Interviewer: The target is a CsbD-like protein from Advenella, possibly a single domain of it: MIIFKNKWKADAFKVILKERWINLSTDELTEIGGDPEKLMSILQFDYGYPRKAAEREVKSFWASYSAAHV

The starting binder is an antibody Fv, numbered sequentially along each chain: VH: EVQLQESGAELVRPGTSVKMSCKAAGYTSTRVRMGWVKQRPGHGLEWIGDINLSNGNINYNEKFKGKATLTADTSSSTAYMQLSSLTSEDSALYYCARLYYYYGILIDYWGQGTLVTVSA VL: DIVMTQSPASLSASVGETVTITCRASENINSKLTWYQQKQGKSPQLLVYNADNLAEGVPSRFSGSGSGTQFSLKINSLQPEDFGSYYCQHLYDTPWTFGTGTKLEIK

A model of the two together, with the target as the first chain:
């Protein structure tokens, strides 16, 4: 779970999410916020990921983002 | 309000194919998938697969791969299912059902069913 | 695939009684369980989603509970219109498998 301290960082994160998953809508990006469980659910629905695949993708994304931005 | 309108009953011969449709009437959002369900007496309900009406992504139940083919026309909010190489085991009532995303995955509307009868 | 098992397979009860139907998942599905009612010759209709949320228009005599692998649907003060078949379904992982079904008959 990432909690963004300001809107600029939250908006930048949405851009990074959209770059990785181009089919995420603006409403979905807002709903996800910094919550990996919400991203996983939305990936299952939009992209049809099996549960374990969604978990692996989200863990990989979170690890990469955290290393680069905090 | 959403209504799912399925195509009419089919009487077909073994070894042929059949294609049925499910049209969503009323307002639909971009967060929908159309699913298909098989019901036979004594076999309950079986999930066949579903298709994302926005991007065409498909999930098949492995049991139905090679039997069912899902397609969609996103401009008309219509999903299609084709069943191939029909046998008597394919005689069933086939429902479409709308998967909807709202803080999780839900199914909120069902069609009235398409009866398929495979008879020599 | 996640296997959903319902109990009992059939049940007879009188109007005014309270009944409980159970559904067991072969693995943890969190709270991603859905209940449907299907009357003879009709499509399934949504009763409960996410284990314990009543769908719009469903009478308050229906309630769902459970999480993980054990779930229940309770019908208080059974009415004549409540007889039919009941199915659970998980929406945790594909394929979205259904339970084996429970037929509720009025004595």
């Amino acid at each position: 779970m990432i909690i963004f301290k300001n809107k600029w960082k939250a908006d930048a994160f949405k851009v990074i999410l959209k770059e990785r998953w181009i089919n995420l809508s603006t409403d979905e990006l807002t709903e996800i916020g910094g919550d990996p469980e919400k991203l996983m659910s939305i990936l299952q629905f939009d992209y049809g990921y099996p549960r374990k695949a969604a978990e692996r993708e989200v863990k990989s994304f979170w690890a990469s983002y955290s290393a680069a931005h905090v | 309000e959403v209504q799912l309108q399925e195509s009419g009953a089919e009487l077909v011969r073994p070894g042929t194919s059949v294609k049925m449709s499910c049209k969503a009437a009323g307002y639909t959002s971009t967060r929908v998938r159309m699913g298909w369900v098989k019901q036979r007496p004594g076999h309950g309900l079986e999930w066949i697969g579903d298709i994302n009406l926005s991007n065409g992504n498909i999930n098949y139940n492995e049991k139905f791969k090679g039997k069912a083919t899902l397609t969609a026309d996103t401009s008309s909010s219509t999903a299609y299912m084709q069943l191939s190489s029909l046998t008597s085991e394919d005689s069933a009532l086939y429902y479409c059902a709308r998967l909807y995303y709202y803080y999780g995955i839900l199914i909120d509307y069902w069609g009235q069913g398409t009866l398929v009868t495979v008879s020599a | 695939d996640i296997v959903m098992t319902q109990s009992p397979a059939s049940l007879s009860a009188s109007v005014g009684e309270t009944v409980t139907i159970t559904c067991r998942a072969s693995e943890n599905i969190n709270s991603k369980l859905t209940w449907y009612q299907q009357k003879q010759g009709k499509s399934p209709q949504l009763l409960v989603y996410n284990a314990d949320n009543l769908a719009e228009g469903v009478p308050s005599r229906f309630s769902g509970s459970g999480s993980g692998t054990q779930f229940s649907l309770k019908i208080n003060s059974l009415q004549p219109e409540d007889f039919g078949s009941y199915y659970c379904q998980h929406l945790y992982d594909t394929p979205w498998t259904f339970g084996t079904g429970t037929k509720l008959e009025i004595k």

How does it sit?

Designer: Heavy Arg33, Leu99, Tyr101 and Ile105 gather around target Phe45. Heavy Asn52, Asn55, Asn57 and Asn59 hydrogen-bond to the target backbone from Asp46 to Gly48. Heavy Arg31 pairs with target Glu28 and Glu31, while light Tyr92 and Asp93 meet target Arg51. All structures and outcomes here are computed, so real binding may differ. This design is our initial baseline.

Interviewer: Heavy Tyr100 grazes target Phe45, and light Asp93 touches target Arg51 and bonds to its backbone. A mutant with heavy Tyr100Lys and light Asp93Asn binds about like the baseline: true or false?

Designer: True, as predicted. Both new residues keep those contacts, though heavy Asn59 loses its bond to target Gly48. The charge on light Asp93 seems dispensable.

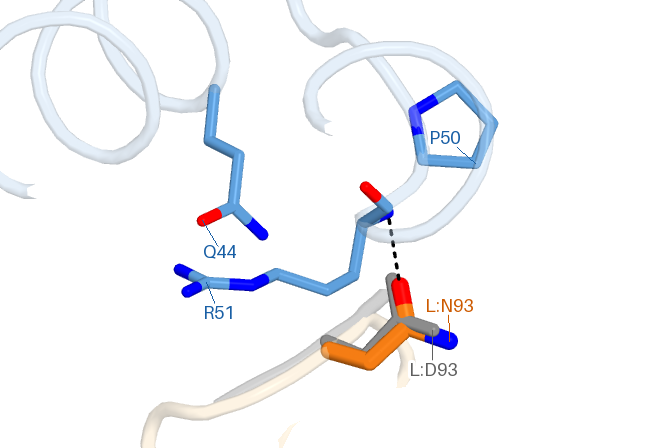
Light Asp93Asn near target Gln44, Pro50 and Arg51, with the old side chain gray, the new one orange and target residues blue. In every panel, a dashed line is a polar contact in that particular model; the text follows the consensus of the predictions, so the two can differ.

Interviewer: Light Tyr92 rests against target Arg51, and its backbone bonds to target Gln44. Does Tyr92Asn hurt?

Designer: No, predicted binding is essentially unchanged. The Arg51 contact goes and light Lys32 sits near that like charge, but the backbone bond, which needs no ring, survives.

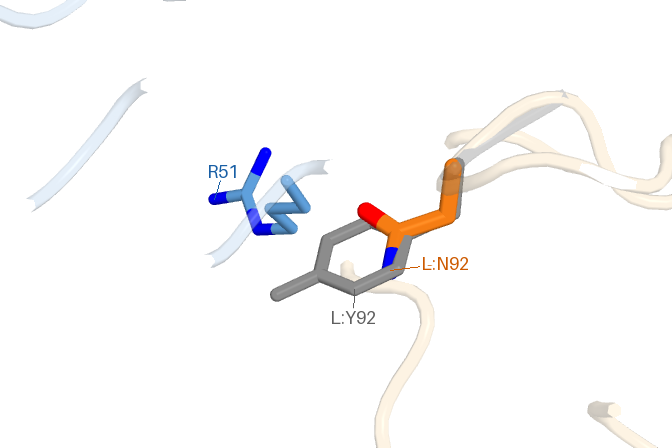
Light Tyr92Asn beside target Arg51.

Interviewer: Take light Tyr92Phe with heavy Val32Leu, where the valine only brushes target Phe45. Stronger or weaker?

Designer: Neither, in the predictions. Leucine remains marginal and phenylalanine keeps tyrosine's contacts, so the hydroxyl appears unnecessary.

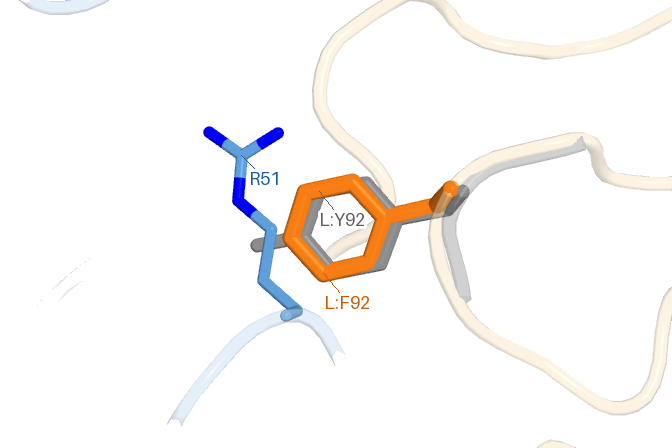
Light Tyr92Phe beside target Arg51.

Interviewer: Heavy Arg33 lies against target Phe45 and bonds to its backbone. What would you anticipate from Arg33Ser?

Designer: A decline in predicted binding. The mutant has no reliable placement, so its contacts are unknown. Serine is probably too short to do either job.

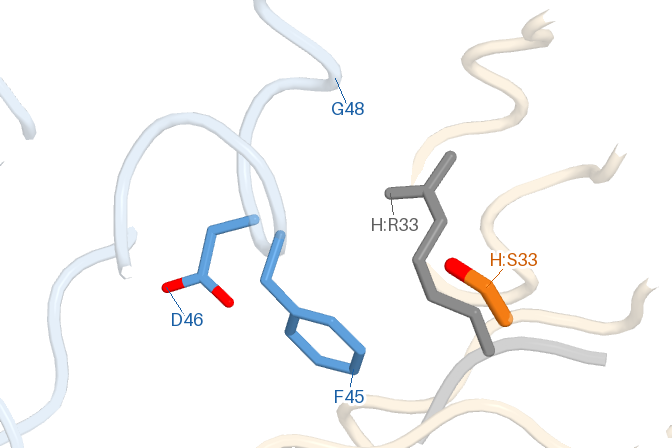
Heavy Arg33Ser with target Phe45, Asp46 and Gly48.

Interviewer: Heavy Asn59 touches target Gly48 and bonds to its backbone. My claim is that Asn59Thr binds about like the baseline.

Designer: The predictions agree. Threonine hardly reaches Gly48, suggesting that this bond contributes little.

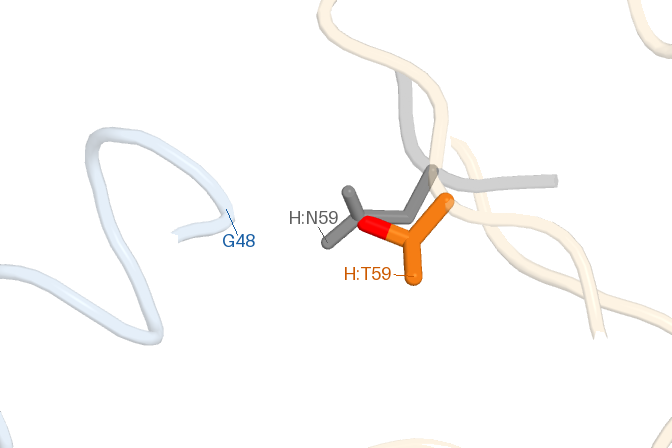
Heavy Asn59Thr beside target Gly48.

Interviewer: Heavy Tyr101 covers target Ser41, Ile42 and Phe45, and heavy Ile105 also meets Phe45. Do Tyr101Gly and Ile105Thr together hurt?

Designer: Yes, predicted binding weakens, and the docking becomes uncertain. Stripping nonpolar surface from around Phe45 is the likely cause, though neither substitution can be blamed individually.

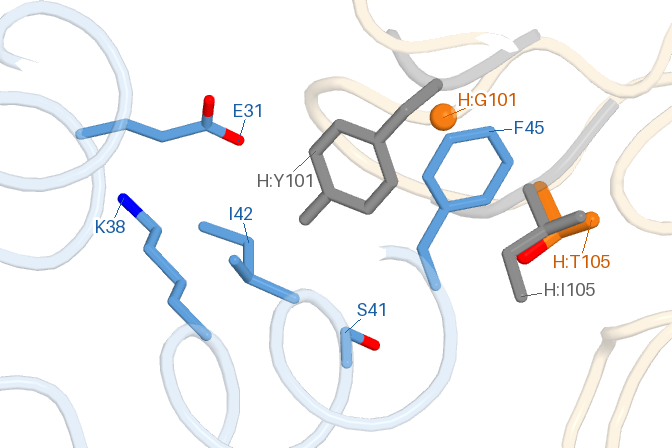
Heavy Tyr101Gly and Ile105Thr, laid onto the baseline pose, with target Glu31, Lys38, Ser41, Ile42 and Phe45.

Interviewer: Light Lys32 skims target Ser41. Is Lys32Glu a stronger or weaker binder?

Designer: It is predicted to be equivalent. Glutamate forms a salt bridge with target Arg51, and light Tyr92 gains a backbone bond to that residue. Pairing charges may gain little here because water already solvates them well.

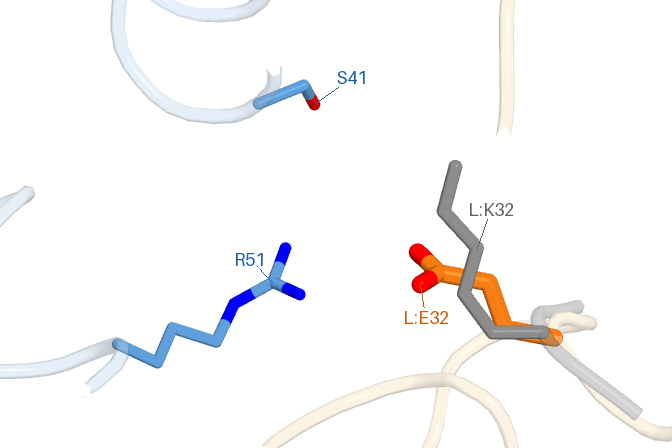
Light Lys32Glu with target Ser41 and Arg51.

Interviewer: Back to heavy Tyr100, at the fringe of target Phe45. What do you expect from Tyr100Asn?

Designer: Essentially no change in computed binding. Asparagine is just as peripheral, so the ring seems to add little.

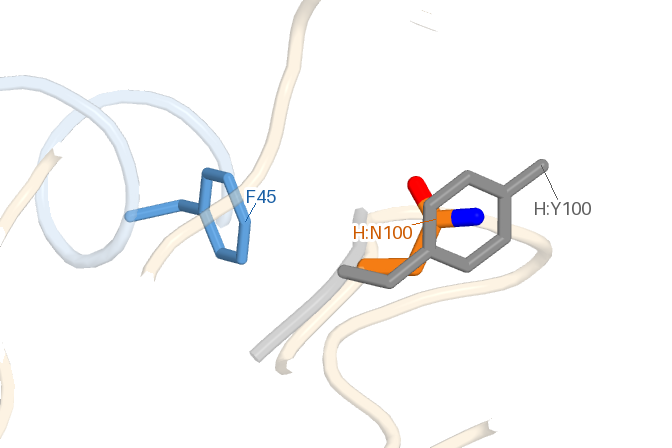
Heavy Tyr100Asn near target Phe45.

Interviewer: Heavy Arg33Tyr replaces the arginine that holds target Phe45 with a ring. It matches the baseline: true or false?

Designer: False; predicted binding is worse, with no dependable pose. Since serine also falls short, the position probably needs arginine's combination of reach, flexibility and hydrogen-bond donors.

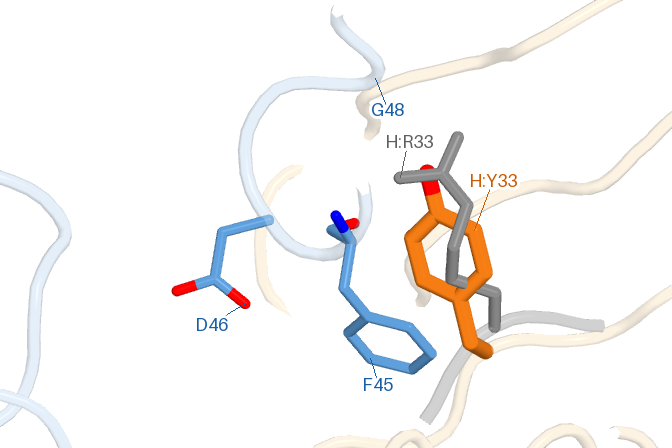
Heavy Arg33Tyr, laid onto the baseline pose, with target Phe45, Asp46 and Gly48.

Interviewer: Heavy Asn55 bonds to the backbone of target Asp46. Does Asn55Thr hurt?

Designer: No, modelled binding holds, although threonine makes no lasting contact. Neighboring asparagines may suffice to secure this stretch.

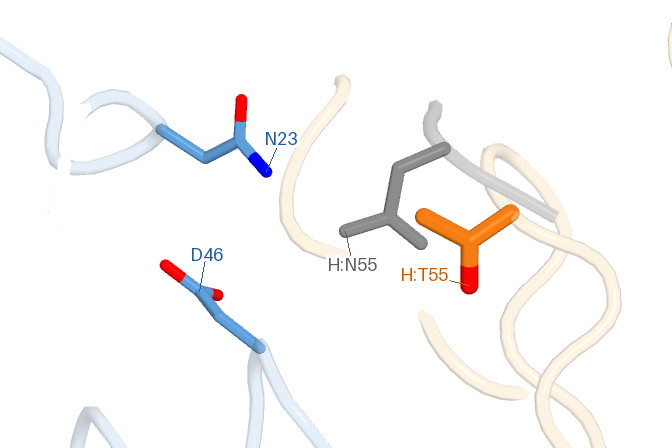
Heavy Asn55Thr with target Asn23 and Asp46.

Interviewer: Heavy Tyr100 and Tyr103 only brush target Phe45 and Glu31, respectively. Is the Tyr100Thr and Tyr103Gly mutant stronger or weaker?

Designer: Stronger by prediction, and it becomes the baseline, the first change we keep. Both positions remain marginal, so contacts don't explain the gain. Losing bulk might let CDR-H3 settle better, but neither substitution is tested alone.

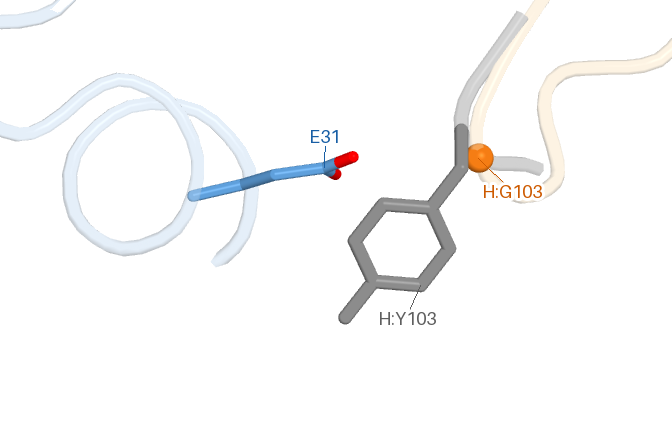
Heavy Tyr103Gly near target Glu31.

Interviewer: Light Tyr92 still meets target Gln44 and Arg51. What would you anticipate from Tyr92Glu?

Designer: A predicted decline. Glutamate keeps both contacts and adds a salt bridge to Arg51, so the contacts alone don't account for it. Neutral asparagine and phenylalanine are tolerated on the earlier baseline; perhaps a charge here is costly to desolvate or is repelled by target Glu55.

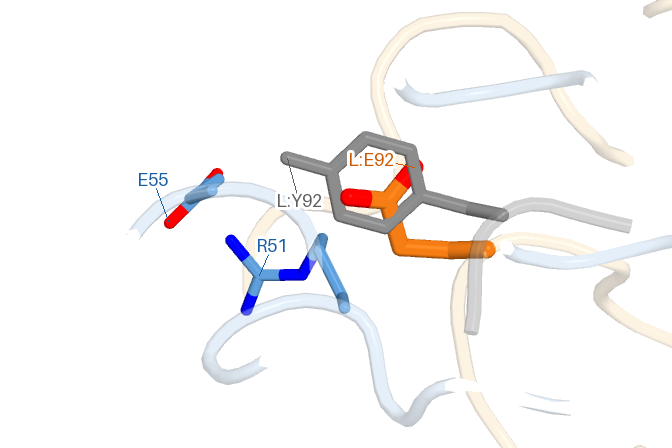
Light Tyr92Glu with target Arg51 and Glu55.

Interviewer: Now combine light Tyr92Thr with heavy Asn57His, where the asparagine bonds to the backbone of target Tyr47. I claim binding stays level.

Designer: False; it is predicted to weaken. Histidine loses that bond and leans on target Gly48. Threonine keeps the Gln44 bond but leaves target Arg51, which pairs with light Glu27. Since Tyr92Asn gives up Arg51 harmlessly, I suspect the histidine, but this mutant cannot separate the two.

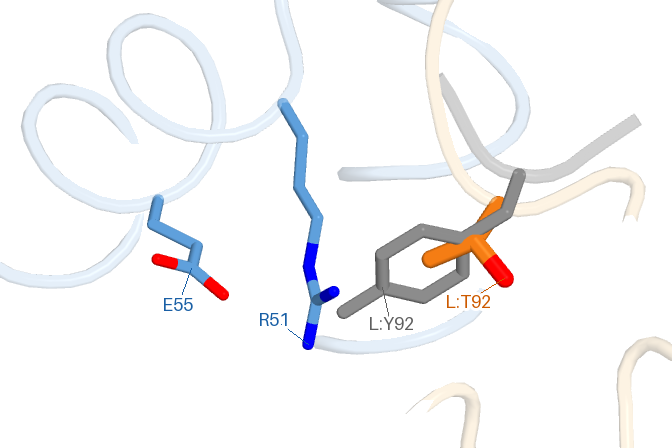
Light Tyr92Thr with target Arg51 and Glu55.

Interviewer: Light Asn30 makes only glancing contact with target Arg51. Does Asn30Leu hurt?

Designer: No, it helps predicted binding and joins the baseline. Leucine lightly touches target Glu37 and Arg51. It might shelter their side-chain carbons, but such faint contacts leave the reason uncertain.

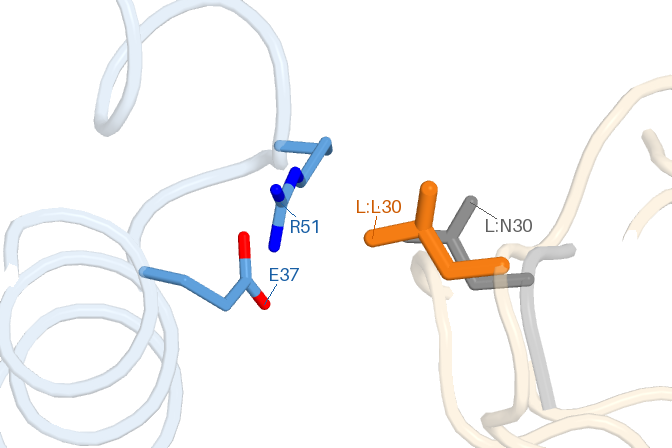
Light Asn30Leu with target Glu37 and Arg51.

Interviewer: Heavy Arg31 lies against target Glu28 and forms salt bridges with it and Glu31. Is Arg31Lys stronger or weaker?

Designer: Stronger in the predictions, so we keep it. Lysine retains Glu28, trades the Glu31 bridge for one with target Asp46, and bonds to the backbone of target Asn23. Its compact charged tip may fit among these groups better than arginine's broad one.

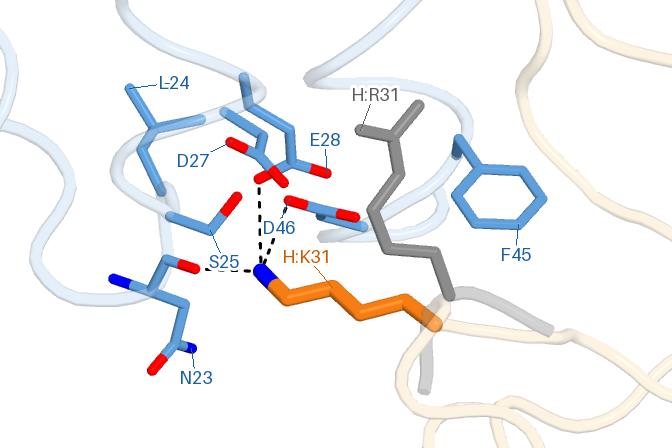
Heavy Arg31Lys among target Asn23, Leu24, Ser25, Asp27, Glu28, Phe45 and Asp46.

Interviewer: Which design comes out best overall?

Designer: The one carrying heavy Arg31Lys, Tyr100Thr and Tyr103Gly with light Asn30Leu: VH: EVQLQESGAELVRPGTSVKMSCKAAGYTSTKVRMGWVKQRPGHGLEWIGDINLSNGNINYNEKFKGKATLTADTSSSTAYMQLSSLTSEDSALYYCARLTYYGGILIDYWGQGTLVTVSA VL: DIVMTQSPASLSASVGETVTITCRASENILSKLTWYQQKQGKSPQLLVYNADNLAEGVPSRFSGSGSGTQFSLKINSLQPEDFGSYYCQHLYDTPWTFGTGTKLEIK

It is predicted to bind far better than the start, with moderate confidence in the interface. Heavy Tyr101 now also touches target Glu31 and bonds to Ser41, and light Lys32 pairs with target Glu37, though it lies near the like charge of Arg51.

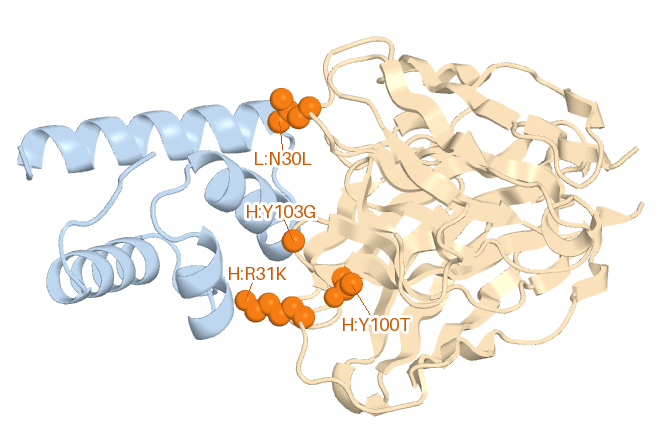
The final complex, with the target pale blue, the binder pale orange and side chains that differ from the start as orange spheres.

Interviewer: So what does this target want from a binder?

Designer: The predictions favor enclosing target Phe45 with arginine at heavy 33 and large side chains like heavy Tyr101 and Ile105. They favor lysine at heavy 31, between target Glu28 and Asp46, and asparagines along the target's Asp46 to Gly48 backbone, where heavy 55 and 59 each tolerate threonine but Asn57 is safer kept. At the edges, they favor threonine and glycine together at heavy 100 and 103, leucine at light 30, and a neutral residue at light 92. Avoid replacing heavy Arg33, shrinking heavy Tyr101 and Ile105 together, or counting on salt bridges to target Arg51: neither added glutamate improves predicted binding.